# A minibinder against an Acetobacter DUF218 protein

The starting design was a 68-residue minibinder whose two helices and N-terminal loop lay against a mostly helical surface of a DUF218 domain-containing protein from Acetobacter. All structures and binding effects here were computed, so they are plausible estimates and not measurements.

Target sequence: MSALPVIIFGAALNPDGSPSVALLNRVHSALVFGAAHGPVVYIPTGGVPQNGQTEADVMAFCMLKAGVAPDTILPEPTAGDTFDSAVVCTRLLRQAGYSAAQPIAVVSSPLHLPRCVLLMRLAGWKVQAVPFLRAQPHVPNMRKKLLRIAHECLALPWDALLVLGWRIVRR

Starting binder sequence: LAGFFTPEDVEEVKRLGREAMRNHERHLRRAEAEDGPGSPEAAEVRFLLESYREYYRLVLRLFFGAED

Predicted complex (target, then binder):
Amino acid sequence: MSALPVIIFGAALNPDGSPSVALLNRVHSALVFGAAHGPVVYIPTGGVPQNGQTEADVMAFCMLKAGVAPDTILPEPTAGDTFDSAVVCTRLLRQAGYSAAQPIAVVSSPLHLPRCVLLMRLAGWKVQAVPFLRAQPHVPNMRKKLLRIAHECLALPWDALLVLGWRIVRR
Amino acid sequence: LAGFFTPEDVEEVKRLGREAMRNHERHLRRAEAEDGPGSPEAAEVRFLLESYREYYRLVLRLFFGAED
């Protein structure tokens, strides 16, 4: 049985390039899931640079610090947005011999997760969403939550059409 | 509805909108390089970019009372 791919979608880094709370919680959620679901291969994705670092490289470093075996981490440090992550991770998985018959697991923050799941499903994968776990307490800010929901609702239709168009051209 | 959001919220909406437009512009440049500037594929991505720009401007003006 092949290792289960666990794709961890990147979150914005802090301005100094350090991992944000959102990024650390995504990594934490992935590692708890992977410890309960062996064998896995972790695929941290995100290539938006901040102070010389990408999200994928920062997540991979956090995993190595947590004792994850280096050969179970396959970083994807080139994607510029969620659409890019879906396309590049699909190509990476196919090159590694995975097929649409095999499930993948997806990790993101709760408000972003539906878009990540939809895009990977549109790319042809059977997707399992990983439960999100917070390592730190969260104090809700309703105004900022509404802005984030609005952003996700606005981004989703355009990204879905981009993935579908990519699928057509790739045929 | 415009009075609900702070100036900081409006700047965050602008930041997100500018980022999204840069991403769509990158997708268009890639489609033009890979499929040709006059291709149907590039035309579809161009349409998505232009429609996103109009939508962003409408949202900013109507719900946030701002322009960018």

At one end of the interface, binder F4, F5, D9 and F64 gathered around target R143 and L147. Binder helix 1 ran past target H151 to an acidic patch, where its N23, R26, H27 and R30 met target D81 and D84. Helix 2 laid L48, S51, Y52 and Y55 along a hydrophobic stretch centred on target W158. Each mutant was made from, and compared with, the current lead, initially this design.

## The acidic patch and the hydrophobic stretch

Engineered into the starting design, R30->H was predicted to loosen binding. The arginine on helix 1 had formed a salt bridge with target D84. Histidine is shorter and mostly uncharged, but the mutant could not be placed reliably on the target, so it was unclear whether losing arginine or adding histidine was responsible. The starting design remained the lead.

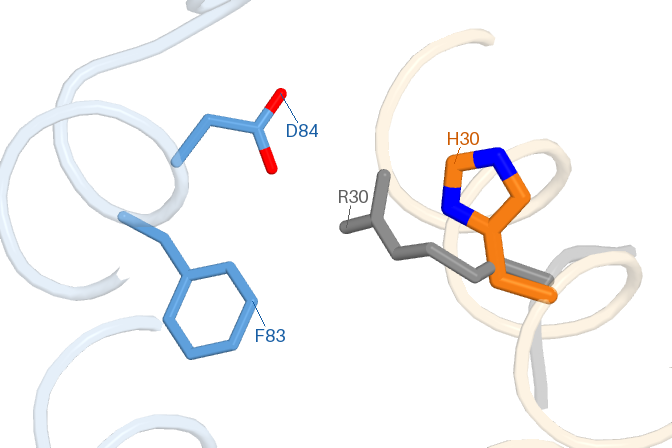
R30->H beside target F83 and D84, with the old side chain in gray, the new one in orange and target residues in blue. Here and below, any dashes link polar atoms that lie close in one sampled model; the text follows the consensus of the predictions, so the two can differ.

Under E44->Y, the modelled interface became much stronger. The glutamate on helix 2 had only grazed target L161. Tyrosine lay against target L161 and G165 and hydrogen-bonded to the L161 backbone, while binder H24 and H27 both gained contact with target L162. A ring probably suited this nonpolar surface better than a carboxylate, especially beside a glycine, which leaves room for a close approach. This mutant became the current lead.

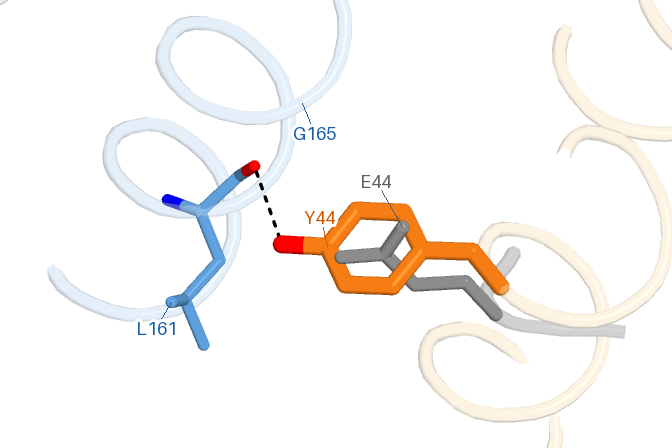
E44->Y beside target L161 and G165.

## Helix 1 along target L147 and H151

Carrying V13->F, the binder was predicted to attach far more firmly. Valine had scarcely reached target L147, whereas phenylalanine extended from helix 1 to target L147, A150 and H151. Nearby, binder F5 gained target L146, binder F64 shifted from target L147 to A150, and binder D9 lost some packing. The larger ring seemed to fill space that valine had left empty. F13 joined Y44 in the current lead.

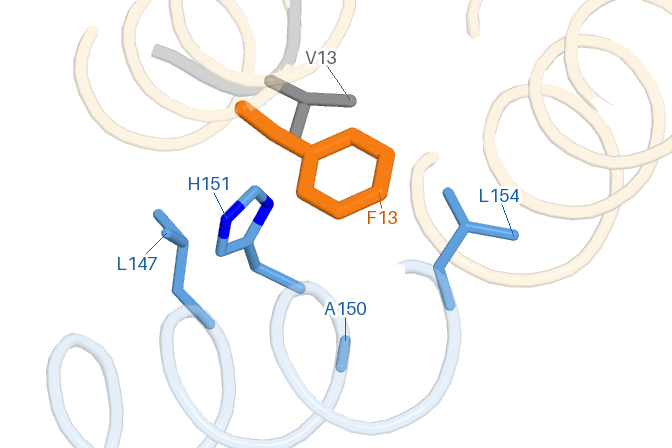
V13->F among target L147, A150, H151 and L154.

L16->E left the binder's predicted potency about the same. Leucine had rested against target H151. Glutamate kept that contact and added a hydrogen bond to it, plus a salt bridge with target R148, although binder F13 lost touch with H151. The new polar bonds may only have repaid the cost of drawing a charge out of water. The mutation was not kept.

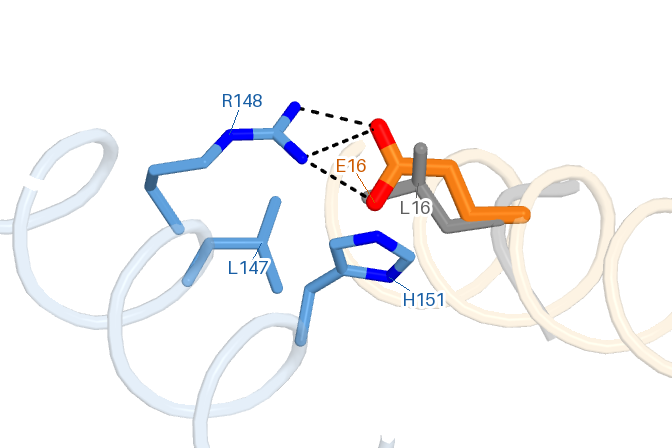
L16->E near target L147, R148 and H151.

## Flanking contacts and the N-terminal loop

Introduced into the current lead, R26->N + Y44->W loosened predicted binding. On helix 1, R26 had touched target G80 and formed salt bridges with target D81 and D84, whereas asparagine made no lasting contact. Tryptophan at binder position 44 retained both the packing and the backbone hydrogen bond to target L161. Lost charge pairing was the likelier cause, though neither mutation was tested alone. Both were dropped.

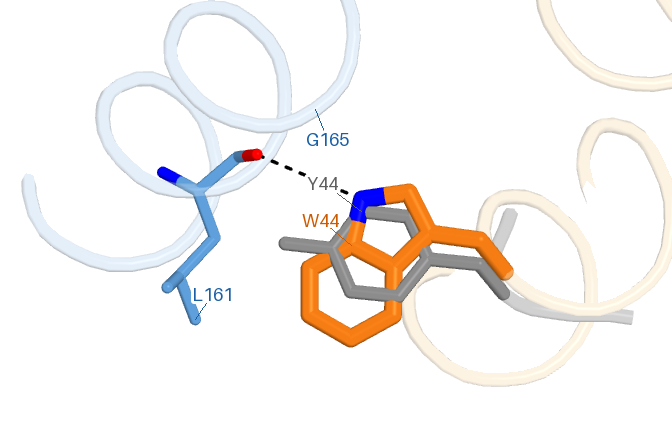
Y44->W beside target L161 and G165.

With F5->Y + S51->G, the computed interface became weaker. F5, in the binder's loop, had nestled against target R143, L146 and L147, which tyrosine merely brushed. On helix 2, glycine gave up serine's hydrogen bond and most of its contact with target W158. A hydroxyl may have been unwelcome among the leucines, and glycine also tends to destabilize helices, so either mutation could have contributed. The lead was unchanged.

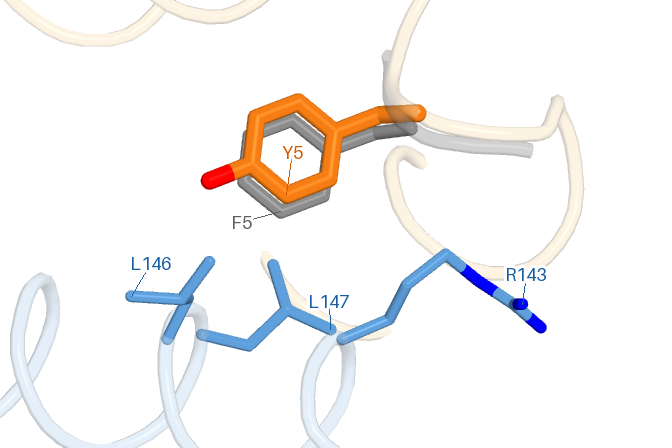
F5->Y near target R143, L146 and L147.

Bearing E12->K, the binder was expected to attach about as firmly as before. Both side chains leaned from helix 1 onto target L147, but lysine also brought a positive charge close to target R148. The reversal was tolerated, perhaps because the aliphatic stem supplied the useful contact while water screened the tip. E12 was retained.

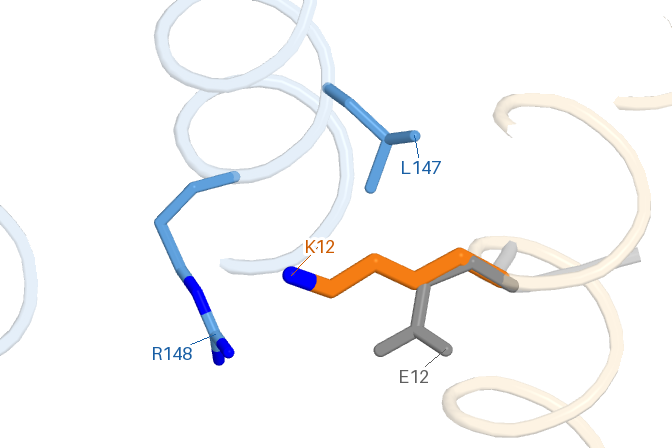
E12->K beside target L147 and R148.

## Around target W158 and out to the edges

H24->I + Y52->F rendered the binder less potent in the prediction. H24 on helix 1 had touched target W158 and L162, but isoleucine reached only W158. On helix 2, phenylalanine kept tyrosine's contacts with target L154 and W158. Binder H27 also lost target L162, so poorer coverage of that leucine was a possible cause, although a role for the missing tyrosine hydroxyl could not be excluded. Neither mutation was kept.

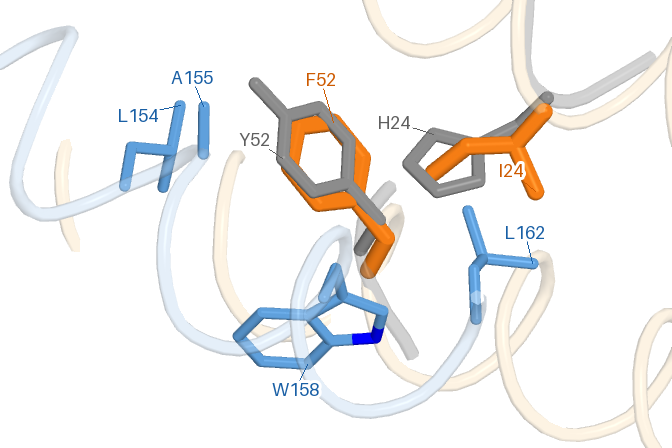
H24->I + Y52->F among target L154, A155, W158 and L162.

Built into the current lead, F5->I + E34->M was predicted to loosen binding. Isoleucine in the loop held none of phenylalanine's contacts with target R143, L146 and L147, and binder F13 slipped off target A150 and H151. At the far end of helix 1, methionine replaced a salt bridge to target R170 with simple packing. Both ends of the interface had lost something, so the cost could not be assigned to either. The pair was discarded.

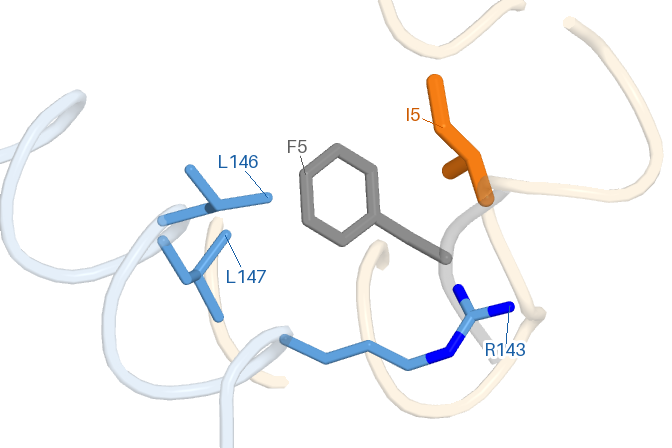
F5->I near target R143, L146 and L147.

Under F4->W + H27->M, the predicted interface became far weaker. F4 in the loop had lain against target R143 and L146. H27 on helix 1 had hydrogen-bonded to target D81 while touching target F83 and L162. No dependable bound arrangement emerged for the mutant, so crowding by tryptophan and loss of the histidine's hydrogen bond both remained conjectures. The current lead stood.

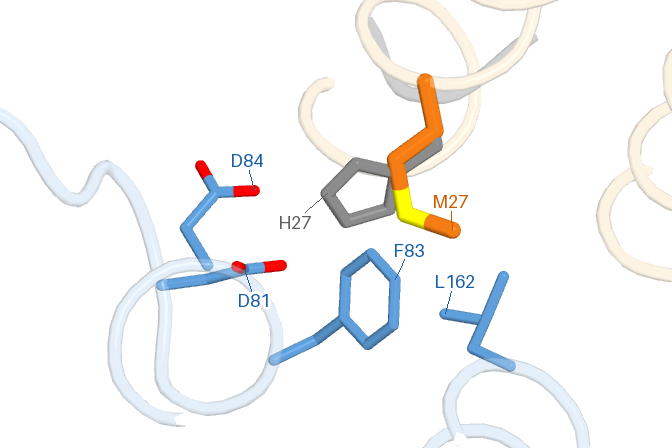
H27->M, overlaid on the earlier design's pose, near target D81, F83, D84 and L162.

## The target surface from D159 to R170

Carrying A20->Q + D35->F, the binder was modelled as attaching more firmly. Alanine, midway along helix 1, had made no stable contact, while glutamine was long enough to hydrogen-bond to target D159. Near the end of that helix, phenylalanine traded aspartate's salt bridge with target R170 for contact with target V169, which binder E41 no longer touched. The added polar bond, the hydrophobic cover or both could have helped. Both mutations entered the current lead.

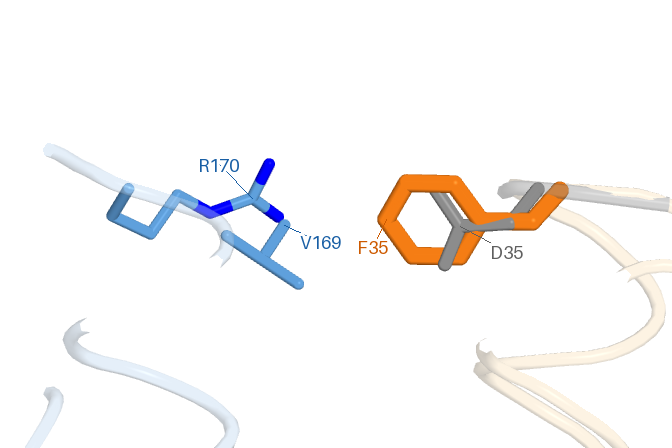
D35->F beside target V169 and R170.

Y44->F made no clear difference to predicted potency. Phenylalanine on helix 2 still lay against target L161 but could not hydrogen-bond to its backbone. This suggested that the earlier gain at this position had come mainly from replacing glutamate with a ring, with little owed to the hydroxyl. The lead kept Y44.

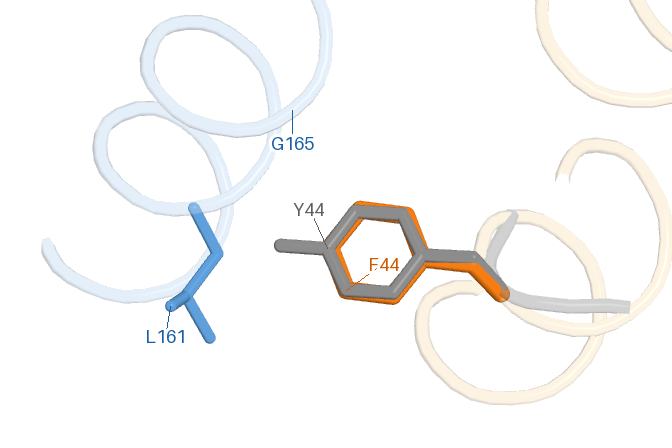
Y44->F beside target L161 and G165.

## Helix 1 at target D81 and D84

Engineered into the current lead, R30->N roughly preserved predicted binding. The salt bridge with target D84 disappeared, and asparagine found no steady partner. The bridge therefore seemed dispensable, perhaps because binder R26 also paired with D84. The earlier R30->H result may have reflected histidine itself or the different background. R30 stayed in the lead.

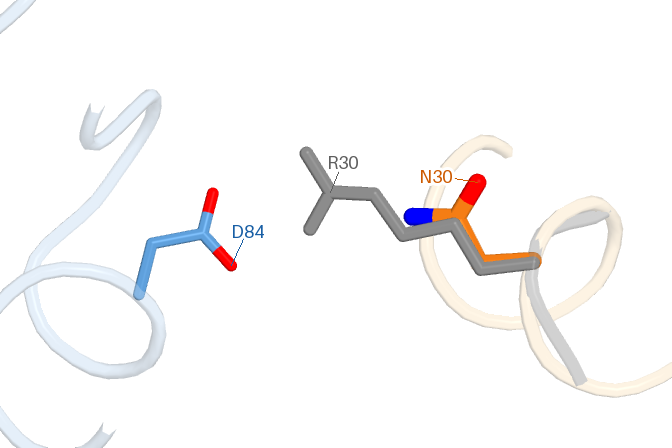
R30->N near target D84.

With H27->M alone, the computed interface became far weaker. Methionine still touched target F83 but lost the hydrogen bond to target D81 and the contact with target L162. Farther away, binder H24 left target W158, and binder F5 left target R143 and L147. Histidine apparently helped seat the whole binder by offering a polar nitrogen and a flat ring where acidic and hydrophobic surfaces met. The mutation was rejected, and it could have accounted for the F4->W + H27->M result by itself.

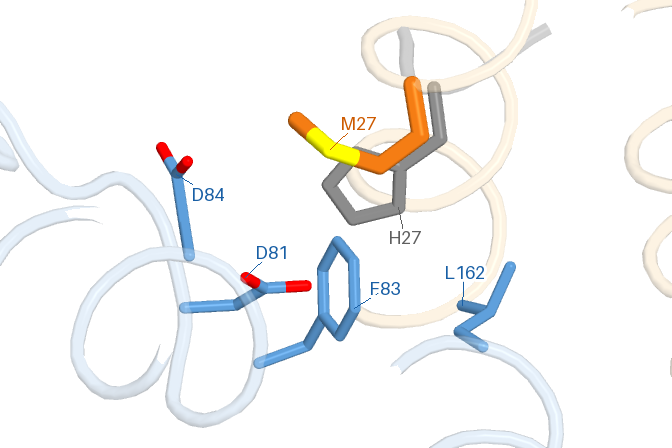
H27->M among target D81, F83, D84 and L162.

## The middle of the interface near target L154 and A155

Bearing Y56->M, the binder was predicted to attach less firmly. The tyrosine on helix 2 had covered target L154, which methionine only skimmed. Binder Y55 picked up contact with L154, but binder E12 and F64 lost target L147 and A150, respectively. A flexible chain was presumably a poor substitute for a broad, rigid ring. Y56 was retained.

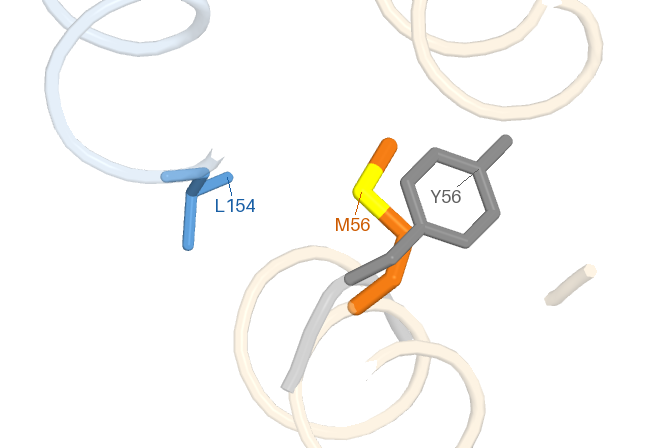
Y56->M beside target L154.

F13->V + Q20->W rendered the binder much less potent in the prediction. Valine touched target L147 but gave up phenylalanine's reach to target A150 and H151. Tryptophan kept a hydrogen bond to target D159 and added packing against target A155 and W158, while binder H24 exchanged its W158 contact for a hydrogen bond to D159. The loss fitted the large gain seen earlier with V13->F, although tryptophan may also have crowded H24. Neither mutation was adopted.

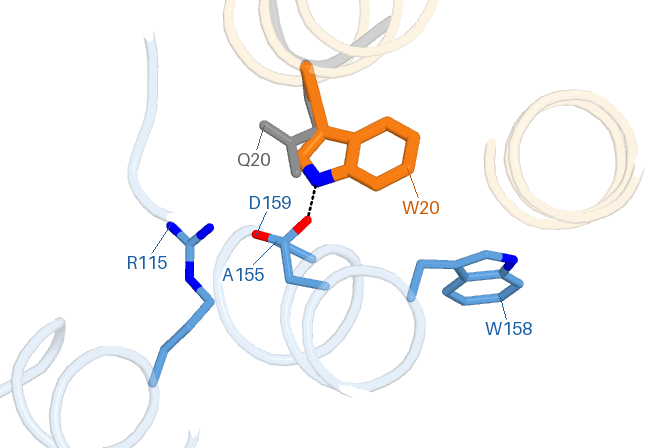
Q20->W among target R115, A155, W158 and D159.

## The whole interface

The best design carried V13->F + A20->Q + D35->F + E44->Y. It was predicted to bind far better than the starting design, with a confidently modelled interface.

Final binder sequence: LAGFFTPEDVEEFKRLGREQMRNHERHLRRAEAEFGPGSPEAAYVRFLLESYREYYRLVLRLFFGAED

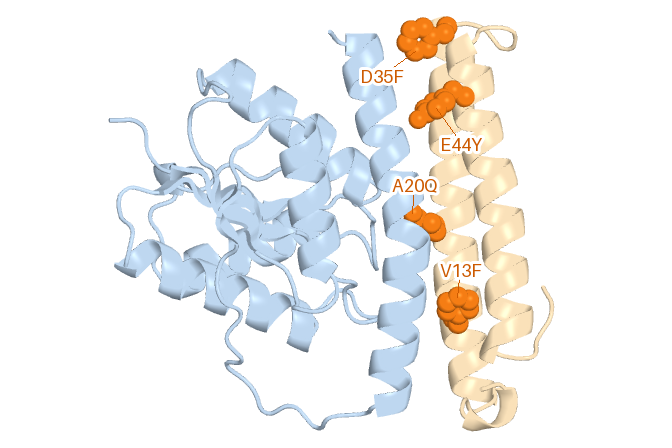
The final complex, with the target in pale blue, the binder in pale orange and the side chains that differ from the start as orange spheres.

The predictions favored aromatic side chains along this target's hydrophobic surface. The clearest cases were phenylalanine at binder position 13 against target A150 and H151, tyrosine or phenylalanine at 44 against target L161, and tyrosine at 56 against target L154. Among polar contacts, the best supported was binder H27, bonded to target D81 and resting on target F83 and L162. Binder Q20 and F35, facing target D159 and V169, were favored as a pair.

Double mutants gave less direct support for keeping binder F5 against target L146 and L147, binder H24 and S51 at target W158, and a positive R26 at the acidic patch. Extra polar bonds from binder position 16 brought no predicted gain, position 12 tolerated charge reversal, and position 30 accepted asparagine. The predictions argued against histidine at 30, a small side chain at 13, glutamate at 44, and methionine in place of the ring at 56 or, especially, at 27.